# Nanobody variants against a SpoIIE family phosphatase

A lone tryptophan, set in a strand beside helices rich in glutamate and glutamine, marked this site on the SpoIIE family protein phosphatase from Catenovulum sediminis. The binder was a nanobody (VHH). All structures and binding effects here came from computation rather than measurement.

Target sequence: MLEVGTGVREMAGEAVSGDQAGYWYLAHGDLLACLVDGLGHGESAFQAANQCLATVEQIHTHPISEILQVCNEELRNTRGVAIGLALIQPENNQLKYCGVGNIRATITGHHLRKLVSIGGILGCEPKVQRPILTVPFEIGKDSFVLCSDGMSADMPHSMYQCKPLYPNLNTLIDELLCQWASINDDASMMIVR

Starting nanobody: DVQLQESGGGSVQAGGSLTLSCTASGLEFRYNIMGWYRQAPGKERELIATILRSGYTFYKDSVQGRFIITRDNTGDNTKSTVTLQMNRLKPEDTAVYYCNTKEGFNGRDTWGQGTRVTVSS

The predicted pose of the binder on its target:
């Protein structure tokens, strides 16, 4: 079974974060993973991200292209969000990914692989036209990482699947947030291994 | 606070139709996802139909093509009526039907009291 760690930290001086993360276990050991960064900060950004994840949760068994299109319509009265959405399929040794906006997605394993998120704002697109990336992913050898732009681009890469080094993903993520998150932005990340 | 009230349940012969209604009052923007669940005796409550704020709908496979969910947001943003048109009913559709809304992601579910549907063969 895939293991997930998540962490979210609000911008300094804010009561809530505009970043939120969610994940759902599916049939055949599949997992849907989602990181959402509501535009701006404070309550309006929180509400946009929250509404996005509530929508994803309701239809999380649907194809990721449909999820994104439905979310785009659901968010039209909000500030919109950046989103990274991944379907990880261990029995198929693959991961499907689509990102809108500046969510960073990487696979760490034998080597670092960056998954491109295409610019835009979910909730503000006429329609969502983004390619779904399908890439190899091996449970036990690869880790999948999502992070918002509140995490420094200089954050070092690591072999997060190495359980003796990283026995608890949430503890690791707390340390990464402490060391690499900007105080001037909401920050969040998710690690799947 | 959001309040939900279902109506329209009853007994019907197999092959018949029923229309359930759910009136939601006190609805805030974060309660903009509405759904119908059902619970047969001795079973878990299951989601069978959903309608989103934008009007997007989806259905559990067992009711797809037979059940139709619609919503009417009359007049103001604090009141909504959601209907479930149930056609070609089968004995296995016998259950208590609940309407539901959720307060955002990881938020509180609000449930109606339920309305019983009995389909006899």
């Amino acid at each position: 079974m895939l293991e997930v760690g998540t962490g979210v930290r609000e911008m300094a001086g804010e009561a809530v974060s505009g970043d939120q993360a969610g994940y759902w276990y599916l049939a055949h050991g599949d997992l849907l993973a989602c990181l959402v960064d509501g535009l701006g900060h404070g309550e309006s950004a929180f509400q946009a991200a929250n509404q996005c994840l509530a929508t994803v949760e309701q239809i999380h068994t649907h194809p990721i292209s449909e999820i994104l299109q439905v979310c785009n319509e659901e968010l039209r009265n909000t500030r919109g969000v950046a989103i990274g959405l991944a379907l990880i399929q261990p029995e198929n040794n693959q991961l499907k990914y689509c990102g809108v906006g500046n969510i960073r997605a990487t696979i760490t394993g034998h080597h670092l692989r960056k998954l491109v998120s295409i610019g835009g704002i979910l909730g503000c697109e006429p329609k969502v036209q983004r390619p779904i990336l399908t890439v190899p992913f091996e449970i036990g050898k690869d880790s999948f990482v999502l992070c918002s732009d509140g995490m420094s681009a200089d954050m070092p890469h690591s072999m997060y699947q190495c359980k003796p080094l990283y026995p608890n993903l949430n503890t690791l993520i707390d340390e990464l947030l402490c060391q690499w998150a900007s105080i001037n932005d909401d920050a969040s990340m998710m690690i799947v291994r | 606070d959001v309040q939900l009230q279902e109506s329209g349940g009853g007994s019907v012969q197999a092959g018949g139709s029923l229309t359930l209604s759910c009136t939601a009052s006190g609805l805030e923007f974060r309660y903009n996802i509405m759904g119908w669940y059902r619970q047969a005796p001795g079973k878990e409550r299951e989601l069978i139909a959903t309608i989103l704020r934008s009007g997007y709908t989806f259905y559990k496979d067992s009711v797809q093509g037979r059940f139709i969910i619609t919503r009417d947001n009359t007049g103001d943003n604090t009141k909504s009526t959601v209907t479930l048109q149930m056609n070609r009913l089968k004995p296995e559709d016998t259950a208590v039907y609940y309407c539901n809304t959720k307060e955002g992601f990881n938020g509180r579910d609000t449930w109606g009291q339920g309305t019983r549907v009995t389909v006899s063969s």

Numbering ran sequentially along each chain, without an antibody scheme. Each variant was built on and compared with the template, the best design up to that point.

## 1. N106→F

Against the target, N106→F in CDR3 made for a worse predicted binder. The asparagine had only grazed target E57, whereas the phenylalanine lay against Q20 and F46. The added packing did not explain the decline, and the change was dropped.

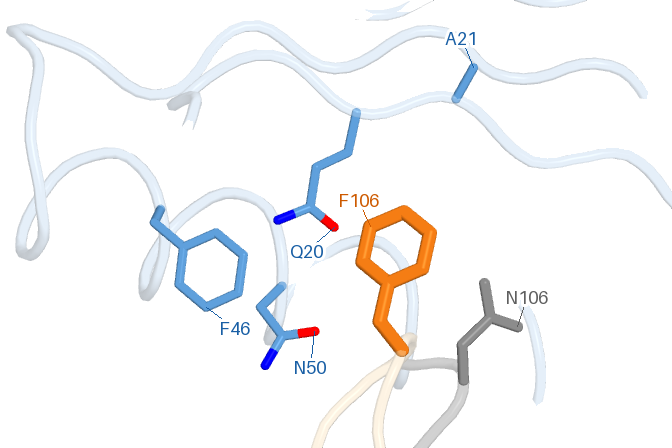
N106→F near target Q20, F46 and N50, with the old side chain gray, the new one orange and target residues blue. Only one of the repeated predictions is pictured each time, with dashes for its possible hydrogen bonds; the text counts only contacts that most of the models share.

## 2. L52→A

With L52→A in CDR2, predicted affinity fell sharply. The leucine had rested on target E74, and without it no reliable binding pose emerged. A methyl group was probably too short to fill the space.

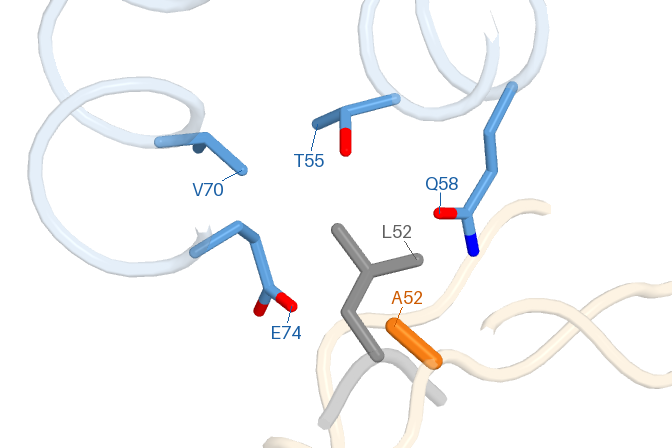
L52→A near target T55, Q58, V70 and E74.

## 3. F29→Y, Y31→F, F58→I

Given F29→Y and Y31→F in CDR1 and F58→I in CDR2, the variant was expected to surpass the template in binding. Position 29 loosened its contact with target Q47, while position 31, previously without a steady partner, settled on Q51. Position 58 kept target I59 and traded H62 for Q58, which binder L52 now also reached. No single change could be credited, and all three entered the template.

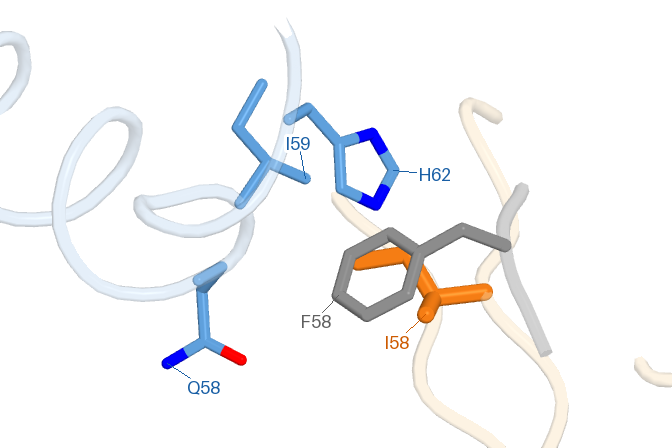
F58→I near target Q58, I59 and H62.

## 4. T50→D

T50→D in CDR2 made for a weaker binder in the model. Both side chains merely brushed target Q58, but binder I33 lost its packing on target A54, and binder L52 lost Q58. A charge beside these hydrophobic contacts may have unsettled them.

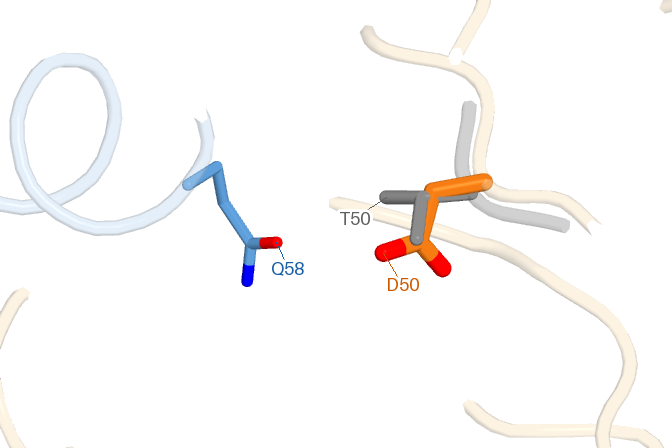
T50→D beside target Q58.

## 5. I33→D, L52→G, F105→Y

With I33→D, L52→G and F105→Y, one in each CDR, computed affinity dropped steeply. I33 had covered target A54 and Q58; the aspartate instead sat near the like charge of E74. Glycine lost the leucine's contact with Q58 and scarcely reached E74, while the tyrosine kept most of the phenylalanine's contacts. Repulsion and lost packing were plausible causes, though neither was isolated.

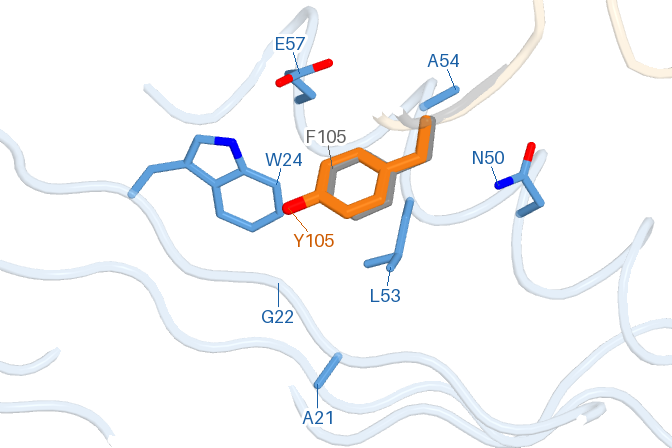
F105→Y among target W24, N50, L53, A54 and E57.

## 6. I33→V, Y56→F, F105→T

Given I33→V, Y56→F and F105→T, the variant was expected to fall far short of the template. It could not be placed on the target with confidence. Valine shortened the side chain over target A54 and Q58, and phenylalanine lacked the hydroxyl with which Y56, in CDR2, could bond to target E66. Threonine removed a ring that had spanned target W24, N50, L53, A54 and E57. Any of these losses could have contributed.

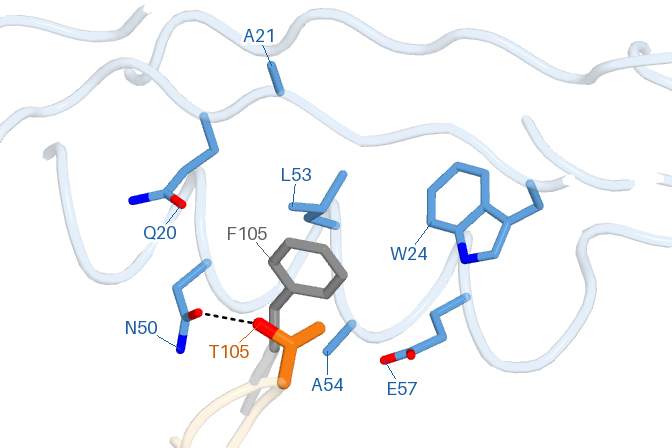
F105→T near target W24, N50, L53, A54 and E57.

## 7. S54→N

S54→N in CDR2 gave a worse predicted binder. Serine had hydrogen-bonded to target E74 through both backbone and side chain. Asparagine kept the backbone bond and leaned on E74, but its side chain bonded to the backbone of E73 instead. The larger group may have fitted this spot less comfortably.

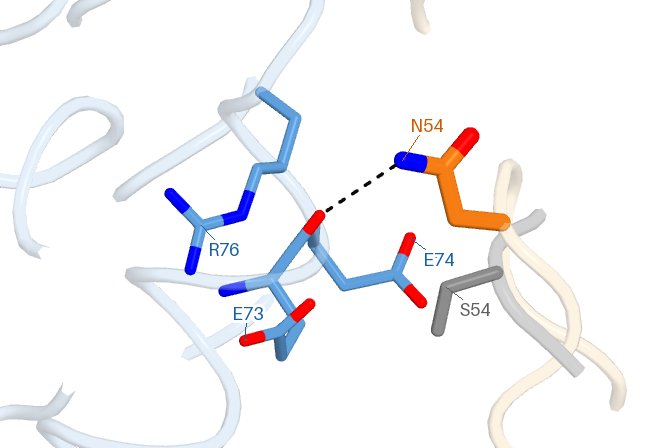
S54→N near target E73, E74 and R76.

## 8. F105→Y

With F105→Y alone, predicted affinity stayed about level. Tyrosine covered the same target patch around W24, L53 and A54 and kept the backbone hydrogen bond to N50. The hydroxyl seemed tolerated, making it an unlikely sole cause of the drop in variant 5. The template kept phenylalanine.

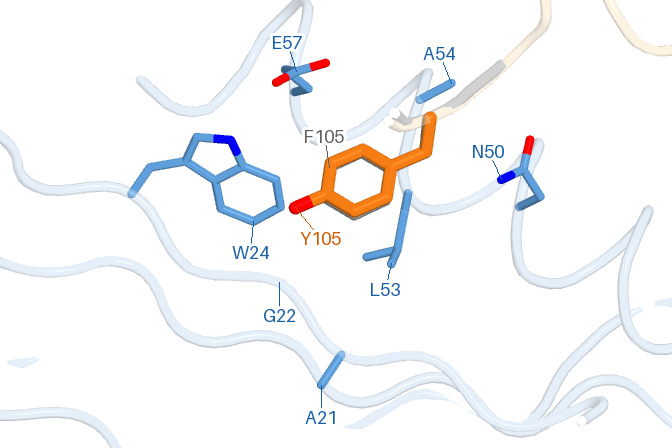
F105→Y among target G22, W24, N50, L53, A54 and E57.

## 9. R53→N, F105→Y, N106→F

Given R53→N in CDR2 with F105→Y and N106→F, the variant was expected to bind better than the template. Arginine had only skimmed target E74 and N77, whereas N53 bonded to E74 through its backbone. Y105 added a backbone-to-backbone bond with target N50. F106, replacing a residue with no steady contact, packed on Q20 and F46 and also bonded to N50 through its backbone.

Neither CDR3 change had helped alone, so the gain may have come from N53 or from the combination. All three were carried forward.

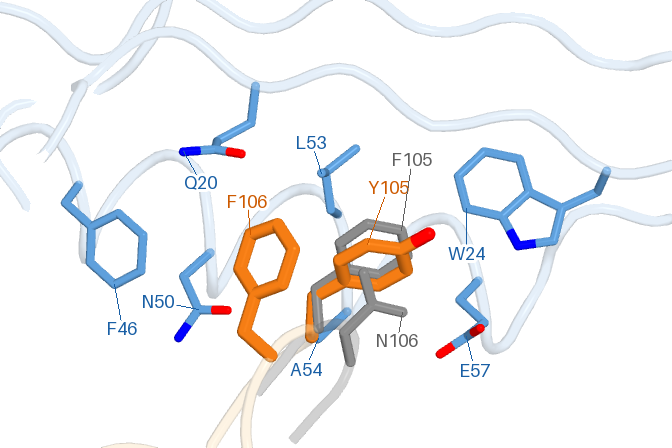
F105→Y and N106→F near target Q20, W24, F46 and N50.

## 10. Y29→M, F31→N, N53→R

Y29→M, F31→N and N53→R made for a far worse modelled binder. The CDR1 rings had lain on target Q47, Q51 and A54, and neither replacement held a steady contact. Arginine kept the backbone bond to E74 and added packing on N77, while binder T50 and Y56 gained contacts with target Q58 and I59. The lost rings were the likelier cause.

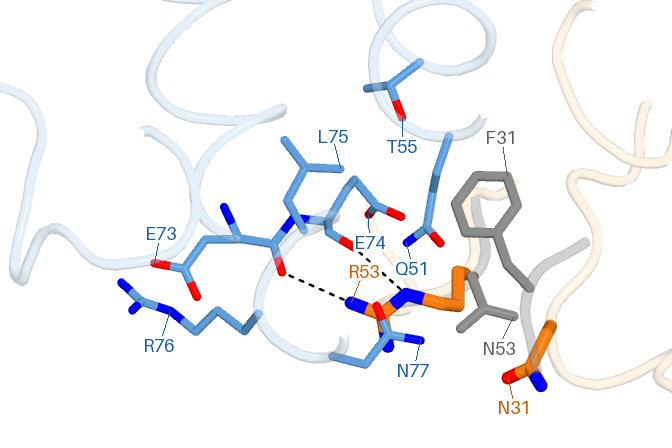
N53→R and F31→N near target Q51, E74 and N77.

## 11. Y29→I, I58→V, Y105→E

With Y29→I, I58→V and Y105→E, affinity was predicted to decrease greatly, and no dependable pose was found. The changes removed the ring on target Q47, trimmed the side chain on target Q58 and I59, and swapped the CDR3 tyrosine for an acid. A glutamate would probably suit the nonpolar W24 patch and neighbouring E57 poorly, but it was not tested alone.

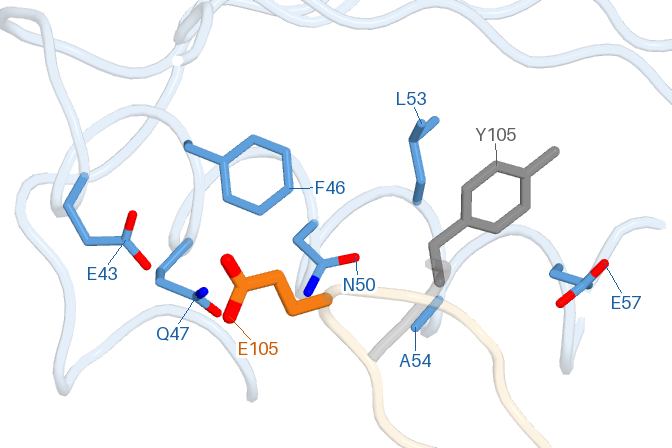
Y105→E near target N50, L53, A54 and E57, with the variant laid onto the template's pose.

## 12. Y56→L, Y105→W, F106→Q

Given Y56→L, Y105→W and F106→Q, the variant was expected to bind far less well than the template. Leucine still touched target V70 but lost the hydrogen bond to E66. Glutamine gave up the contacts with Q20, F46 and N50. Tryptophan retained the tyrosine's contacts and added target G22, which cast more suspicion on the other two changes.

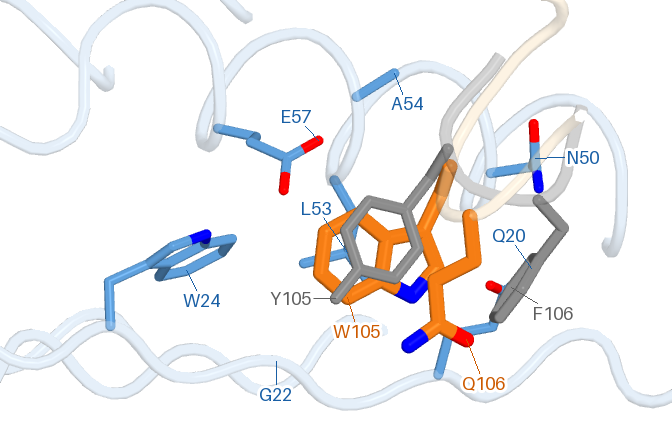
Y105→W and F106→Q near target Q20, G22, W24 and N50.

## 13. I33→F, Y56→N, G104→Y

I33→F, Y56→N and G104→Y made for a much poorer predicted binder, with no credible pose. I33 had packed on target A54 and Q58, and G104 in CDR3 had lightly touched N50 and A54, so two new rings may have crowded that helix. Asparagine also removed the ring that had lain on V70.

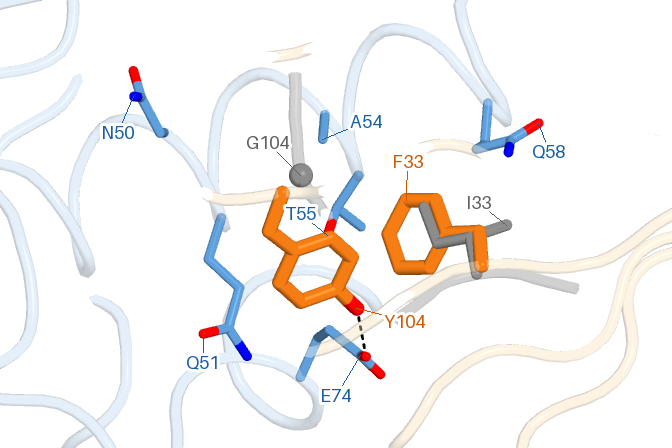
I33→F and G104→Y near target N50, A54 and Q58.

## 14. S54→A

With S54→A, computed affinity barely moved. Alanine kept the backbone bond to target E74 and replaced the hydroxyl's bond with packing. Together with variant 7, this suggested that small size mattered more than side-chain hydrogen bonding. Serine stayed in the template.

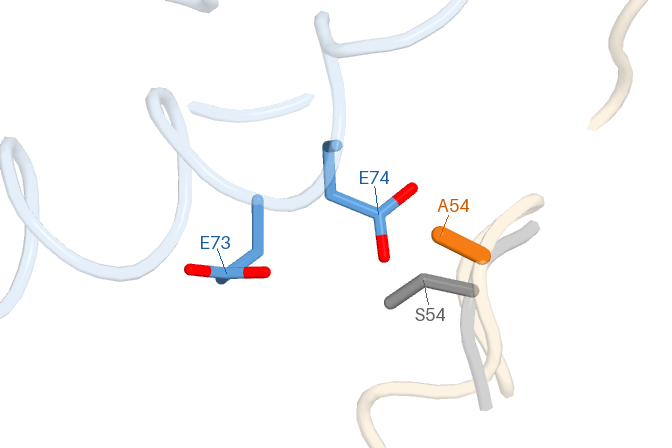
S54→A beside target E73 and E74.

## 15. L52→K

Given L52→K, the variant was expected to trail the template by a wide margin. Leucine had packed on target Q58 and E74, and lysine yielded no trustworthy pose despite carrying the charge opposite to E74. As with alanine, the result suggested a need for leucine's nonpolar bulk.

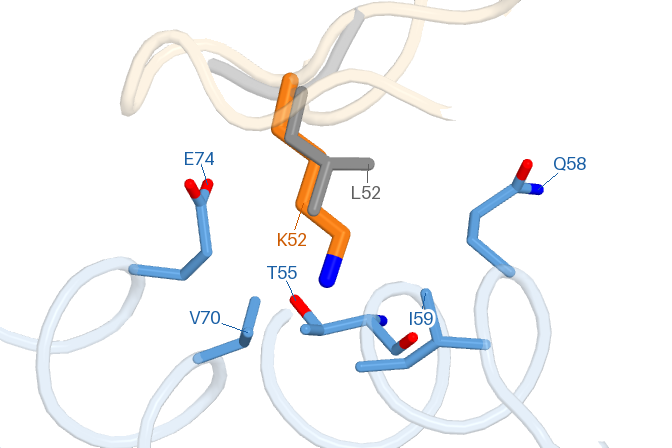
L52→K near target T55, Q58, V70 and E74, with the variant laid onto the template's pose.

## 16. N32→S

N32→S in CDR1 made for a better predicted binder. Neither residue touched the target steadily, so contacts offered no explanation, though an effect on loop shape was possible. The change joined the template.

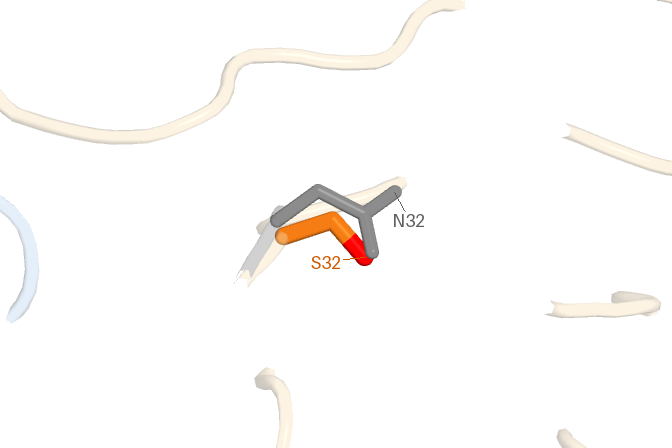
N32→S, with no target residue close enough to be drawn.

## 17. L52→Y, G55→P, G104→K

With L52→Y, G55→P and G104→K, predicted affinity fell heavily and the pose became uncertain. Tyrosine may have been too large for the leucine's place against target Q58 and E74. Proline would stiffen CDR2 where glycine had grazed E74, and lysine added bulk beside target N50 and A54. Their effects could not be separated.

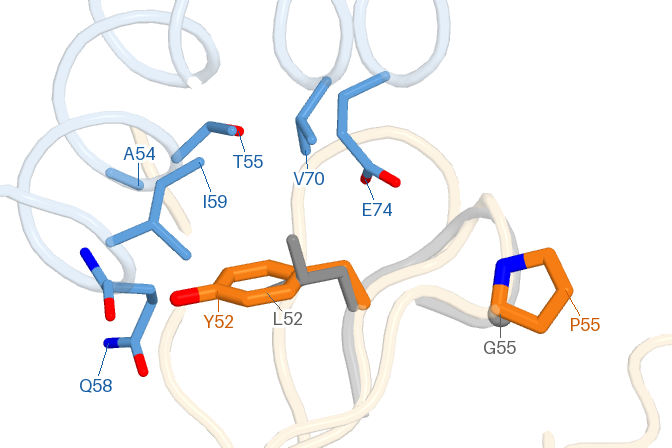
L52→Y and G55→P near target Q58, V70 and E74, with the variant laid onto the template's pose.

## The final design

Variant 16 was the best overall, with a confidently modelled interface and far better predicted binding than the start. It carried F29→Y, Y31→F, N32→S, R53→N, F58→I, F105→Y and N106→F.

Final sequence: DVQLQESGGGSVQAGGSLTLSCTASGLEYRFSIMGWYRQAPGKERELIATILNSGYTIYKDSVQGRFIITRDNTGDNTKSTVTLQMNRLKPEDTAVYYCNTKEGYFGRDTWGQGTRVTVSS

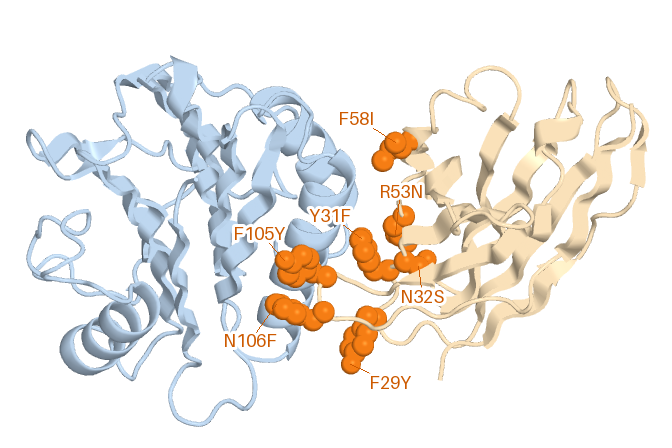
The final complex, with the target pale blue, the binder pale orange and side chains differing from the start as orange spheres.

## What the target wanted

The predictions favored an aromatic ring, phenylalanine or tyrosine, at binder position 105, on the patch around target L53 and A54, with backbone bonds to N50. F106 covered target Q20 and F46 but was favored only alongside other changes. In CDR2, the clearest preference was for leucine at 52, against target Q58 and E74. It was followed by backbone bonds to E74 from N53 and a small residue, serine or alanine, at 54.

On evidence from combined changes only, the predictions also favored rings at binder positions 29 and 31 over target Q47 and Q51, isoleucines at 33 and 58 around target Q58, and tyrosine at 56 reaching E66 and V70. Serine at 32 helped without a steady contact.

The models disfavored shrinking or charging L52, placing aspartate at binder position 50 and enlarging S54 to asparagine. Less certainly, they disfavored acids at 33 or 105 and replacing the glycines at 55 and 104. Acidic as the site was, the predictions rewarded fitted packing and backbone hydrogen bonds rather than added positive charge.